Side-chain replacements in a minibinder against a DUF7673 domain-containing protein

The target, a DUF7673 domain-containing protein from Hyphomicrobiales, was represented by this sequence: MEDRVRFALEKLLNVAHEDTGQGLRVANFLLAWWNAEVHGGFDLTDLSNVDPHIGEDMATIFTFLAREDDVVYPYDYRSEIEQIIGRWRPQAESA

The starting minibinder had 67 residues: SNVTEKDVEQAKEIVREVAPDLTEDDVEYVARFLLDVGELTVDEIRGLPSSVVSTLIQMALLIKKAQ

The site was largely helical. Binder helix 4 lay across a mostly nonpolar surface, with T55 and L56 against target F62, M59 among target L47, A59 and F62, and the remainder of the helix reaching toward target S48 and P52. Binder helices 2 and 3 and their connecting loop met a more polar region, where E39 formed a salt bridge with target R4 and E44 formed another with target R67.

All structures and effects on binding described here were computed, and are plausible estimates rather than measurements. Every replacement was made in the binder, and each design was built on and compared with the best one so far, called the baseline.

Taken together, F33W+G38Y+I63W were predicted to disfavor binding strongly. In the baseline, binder F33 rested on target A59, G38 only grazed target R4, T63 and R67, and I63 fitted among target L47, P52, G55 and E56. The new design could not be placed reliably on the target. All three replacements added bulk, so crowding was a plausible cause, although none could be singled out. The starting design remained the baseline.

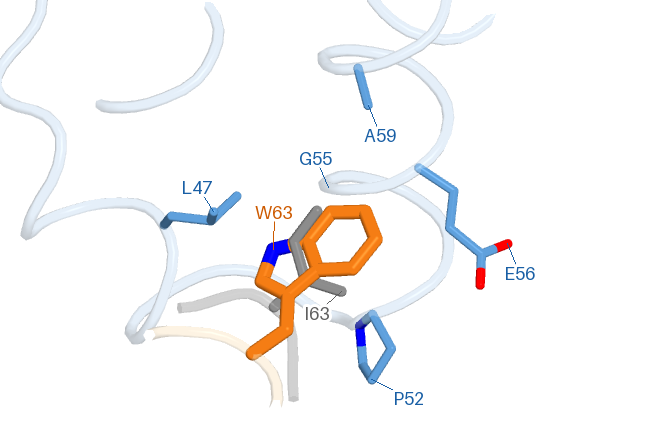
Binder replacement I63W, with the old side chain in gray, the new one in orange, and target L47, P52, G55, E56 and A59 in blue. Here and below, any dashes link polar atoms that lie close in one sampled model; the description keeps to bonds found in a majority of the models.

The sequence containing D36E+M59F+L62A was predicted to bind far more loosely and was also set aside. Binder D36 had made no steady contact, whereas M59 lay in the middle of the nonpolar surface and L62 touched target L44, T45 and L47. No dependable arrangement of the complex emerged. A rigid phenyl ring may have fitted poorly where flexible methionine had served, but this design could not separate that effect from the others.

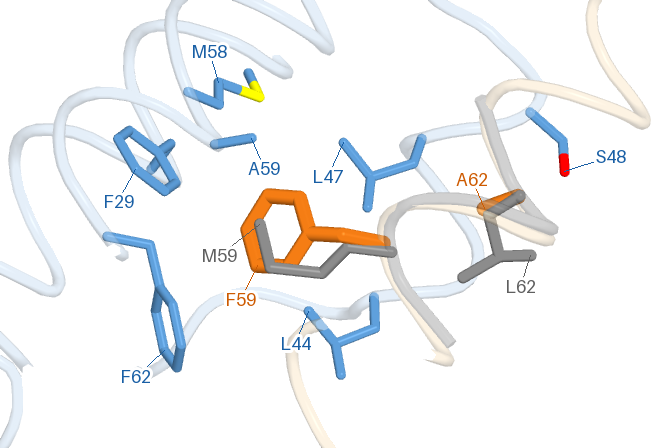
Binder replacements M59F+L62A near target L44, L47, M58, A59 and F62.

With L62A alone, predicted affinity was higher, and this design became the baseline. Alanine kept the contact with target L47 while giving up target L44 and T45. Elsewhere, binder V52 gained a contact with target F62, and binder Q58 with target L44. The smaller side chain probably allowed helix 4 to settle better along its length. The result also placed the previous loss with D36E, M59F or their combination.

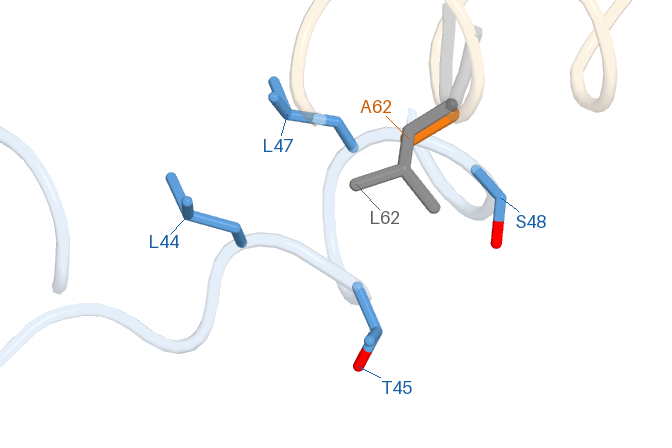
Binder replacement L62A beside target L44, T45, L47 and S48.

The binder with D36E+V37P+L48F was a comparable hit to the baseline in the prediction and was not carried forward. Binder position 36 still made no steady contact. V37 had formed a backbone hydrogen bond to target R4 and leaned on target E56, but proline only brushed them. Meanwhile, F48 lay against target A66 and R67, where leucine had hardly reached target A66. A gain at position 48 may therefore have offset a loss at 37.

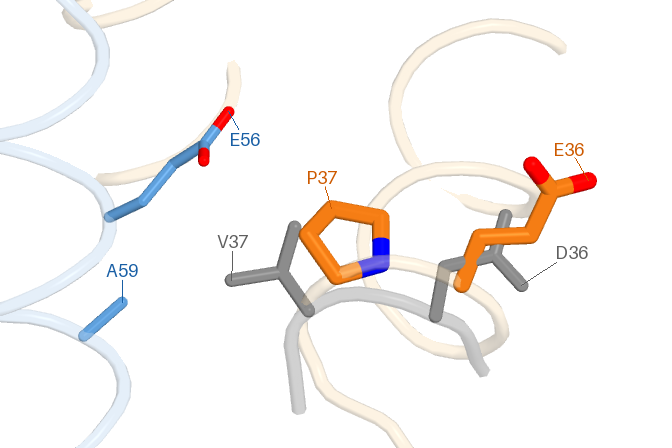
Binder replacements D36E+V37P, shown with target E56 and A59.

The computed consequence of E39D+L56H+A62F was greatly weakened binding, so the baseline stood. The shorter D39 still touched target R4 but lost the salt bridge and sat near the like charge of target E2. H56 stayed on target F62 and added a hydrogen bond to target T63, and binder D36 gained a backbone hydrogen bond to target R4. The new phenylalanine covered target L44, T45, L47 and S48, yet the contacts that binder V52 and Q58 had gained with L62A disappeared. Poorer charge pairing and renewed bulk at position 62 may have outweighed the additions.

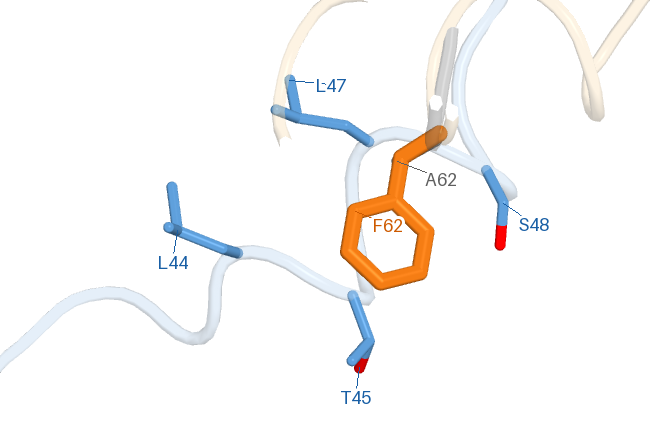
Binder replacement A62F beside target L44, T45, L47 and S48.

The design L56V+K65H+A66L gave a large loss in predicted affinity and was dropped. V56 retained target F62 and added target T63, H65 largely withdrew from target S48, and L66 extended from target S48 to target P52. Binder L48 picked up target A66, while binder L40 lost target T63. These distant changes suggested a shift in how the binder sat, but the contacts did not clearly explain so large a loss.

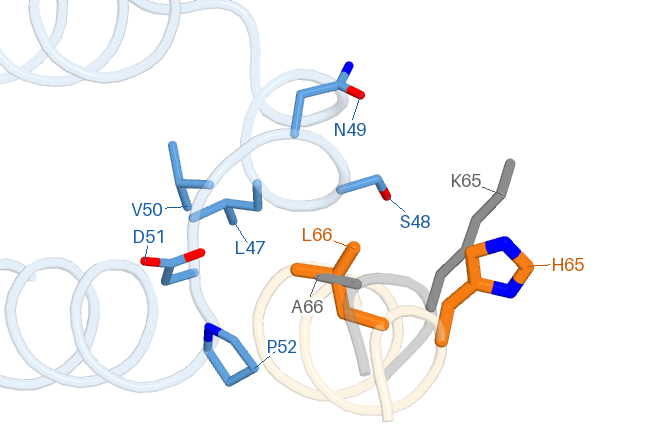
Binder replacements K65H+A66L along the target segment from L47 to P52.

As a set, F33D+E44L+A66L appeared in the prediction to disfavor binding heavily, and the baseline was kept. The binder had no trustworthy position on the target. F33D put a charge where a ring had covered target A59, E44L removed the acid that paired with target R67, and A66L enlarged the residue beside target S48. Any of these could have contributed. A66L had now occurred in two poor designs, but never alone.

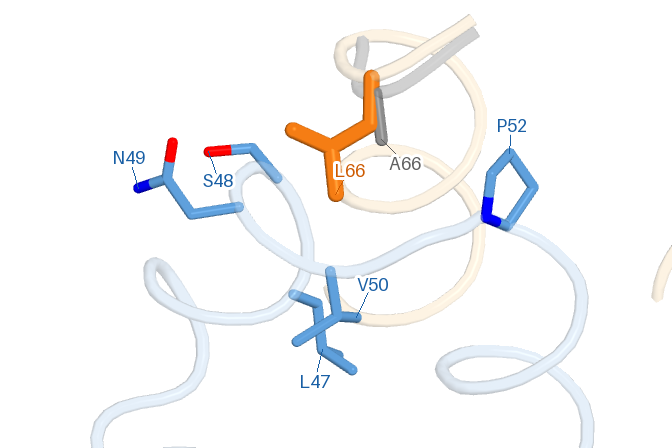
Binder replacement A66L, with the variant laid onto the baseline pose, near target L47, S48, N49, V50 and P52.

The sequence containing E39Q+E44F+Q67N was expected to bind much more loosely and was discarded. It too yielded no reliable complex. Glutamine and phenylalanine could not form the salt bridges that binder E39 and E44 had made with target R4 and R67, and Q67N shortened the side chain that had touched target P52. Removing both charge pairs was a reasonable, though unproven, explanation.

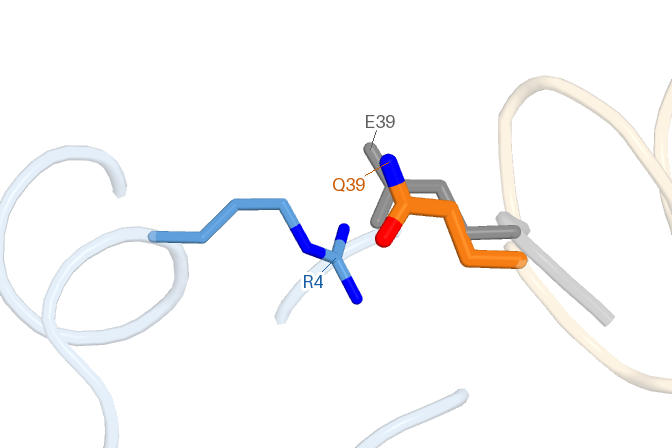
Binder replacement E39Q beside target R4.

For L40I, modelled affinity was lower than that of the baseline, and leucine was retained. Both isomers lay against target T63 and R67, so the contacts did not account for the difference. Isoleucine branches closer to the backbone, which may have suited this binder loop less well.

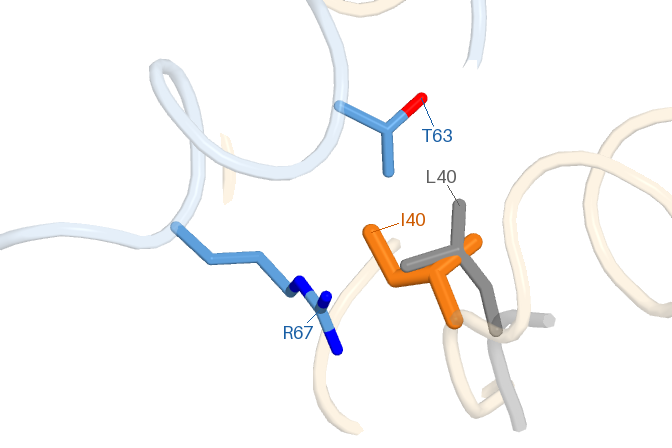
Binder replacement L40I beside target T63 and R67.

The binder with L40Q+L56F+M59Y was predicted to be a far weaker hit and was not kept. Its placement on the target was uncertain. L40Q made the residue that had touched target T63 and R67 polar, while L56F and M59Y introduced rings where two aliphatic side chains had shared target F62. As with M59F, an aromatic residue at binder position 59 accompanied a large loss, suggesting limited room there without establishing it.

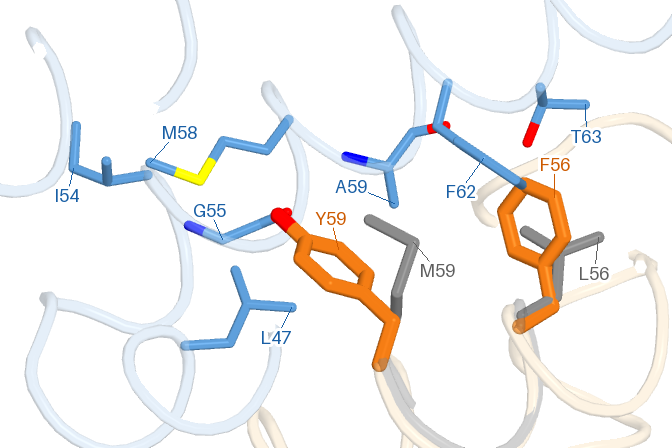
Binder replacements L56F+M59Y, with the variant laid onto the baseline pose, near target L47, M58, A59, F62 and T63.

The predicted consequence of V37P alone was sharply weakened binding, leaving the baseline unchanged. Proline, near the end of binder helix 2, maintained contact with target E56, but the backbone hydrogen bond to target R4 was lost. Its ring restricts the backbone and may have turned that bond out of alignment. This supported the idea that the other replacements in D36E+V37P+L48F had compensated for the proline.

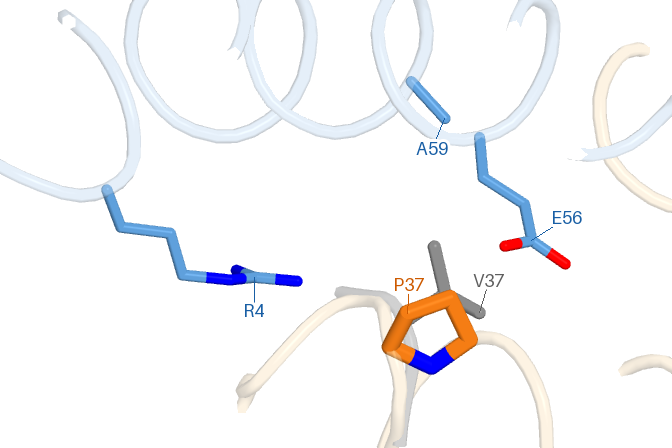
Binder replacement V37P with target R4, E56 and A59.

The design L40Y+Q58E+A62V showed a steep loss in predicted affinity and was passed over. In the baseline, L40 touched target T63 and R67, Q58 touched target L44, and A62 touched target L47. No convincing complex was obtained afterward. Extra bulk at binder positions 40 and 62, or a charge beside the nonpolar target L44, could each have been unfavorable.

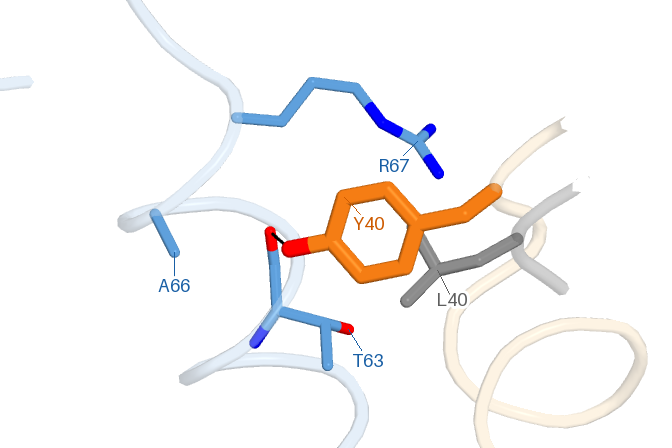
Binder replacement L40Y near target T63, A66 and R67.

Taken together, V37P+G38L+S51A were predicted to favor binding strongly, and all three joined L62A in the new baseline. This time P37 preserved both the backbone hydrogen bond to target R4 and the contact with target E56. Where glycine had scarcely touched the target, L38 made its own backbone hydrogen bond to target R4 and rested on target A59. Binder position 51 made no steady contact before or after.

Elsewhere, binder F33 reached target E56 and binder E44 and L48 packed against target R67, although binder Q58 left target L44. Since V37P alone had been harmful, its effect apparently depended on its companions. Leucine may have filled space left by glycine and steadied the end of helix 2, but a contribution from S51A could not be excluded.

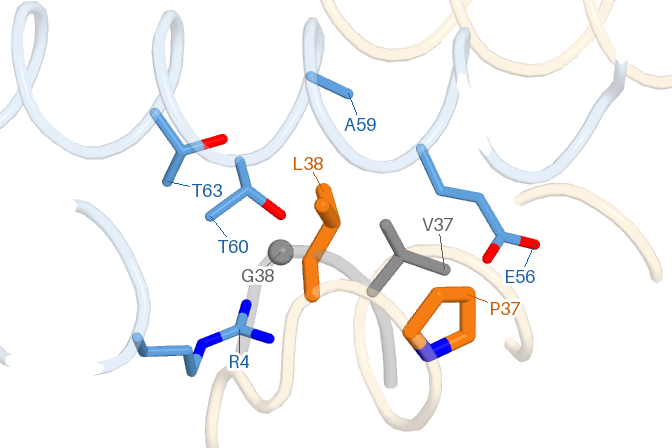
Binder replacements V37P+G38L with target R4, E56, A59, T60 and T63.

The sequence containing L38T bound far more loosely in the prediction, so leucine stayed. Threonine touched target A59 and T63 but lacked the backbone hydrogen bond to target R4, and the packing recently gained by binder F33, E44 and L48 was lost. This single replacement showed that position 38 mattered. A shorter, polar side chain branched near the backbone probably could not support the same local geometry.

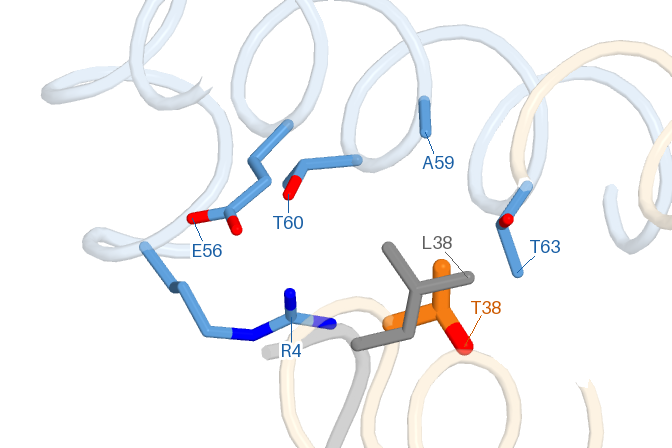
Binder replacement L38T with target R4, E56, A59, T60 and T63.

For P37H+E44Y+A62L, computed affinity was much lower, and the baseline held. H37 kept the interactions of proline and added a hydrogen bond to target E56. Y44 still lay against target R67 but exchanged the salt bridge for a hydrogen bond, and L62 again spanned target L44, T45 and L47. Packing was lost between binder F33 and target E56, binder E39 and target R4, and binder L48 and target R67. The new hydrogen bonds presumably could not repay these losses, the missing charge pair and the return of a leucine already found less favorable.

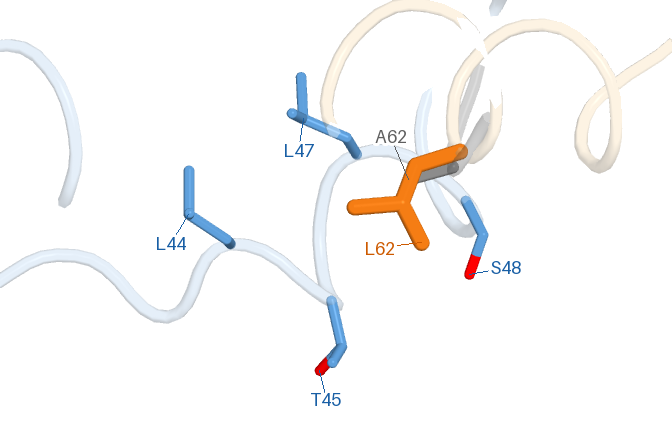
Binder replacement A62L beside target L44, T45, L47 and S48.

The replacement T55F produced a large loss in predicted affinity and was not adopted. Phenylalanine kept the contact that threonine had made with target F62 and added target L44, but farther along helix 4, binder K65 lost target S48. The ring may have acted as a wedge, gaining a local contact at the expense of the fit of the whole helix.

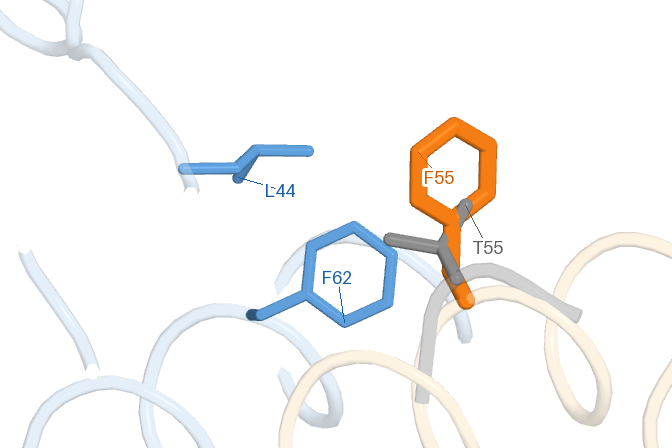
Binder replacement T55F with target L44 and F62.

The best design overall carried V37P+G38L+S51A+L62A. It was predicted to bind far better than the starting design, and its interface was modelled with confidence.

Its sequence was: SNVTEKDVEQAKEIVREVAPDLTEDDVEYVARFLLDPLELTVDEIRGLPSAVVSTLIQMALAIKKAQ

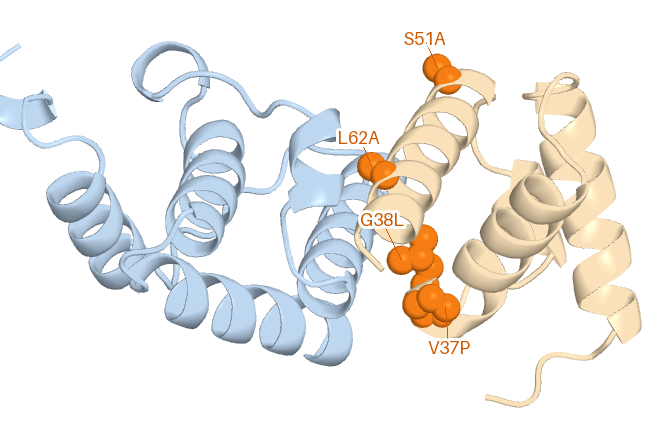
The whole final complex, with the target in pale blue, the binder in pale orange and the side chains that differ from the start as orange spheres.

On the nonpolar part of this target, the predictions favored a helix with small or moderately sized side chains. Binder V52, T55 and L56 gathered around target F62, flexible M59 spanned target L47, M58, A59 and F62, and I63 met target L47, P52 and G55. Alanine was preferred at binder position 62, while binder K65, A66 and Q67 covered the edge at target S48 and P52. Added bulk along this helix was best avoided, as shown directly at positions 55 and 62 and suggested only by combined replacements at 56, 59, 63 and 66.

On the polar side, the predictions favored engaging both target arginines. Glutamates at binder positions 39 and 44 paired with target R4 and R67, and every design that replaced either fared much worse, though always alongside other changes. The backbone of binder P37 and L38 supplied hydrogen bonds to target R4, the nonpolar side chains of binder F33 and L38 covered target A59, and binder L40 rested on target T63. Here the predictions argued against isoleucine at 40, threonine at 38, and proline at 37 introduced on its own.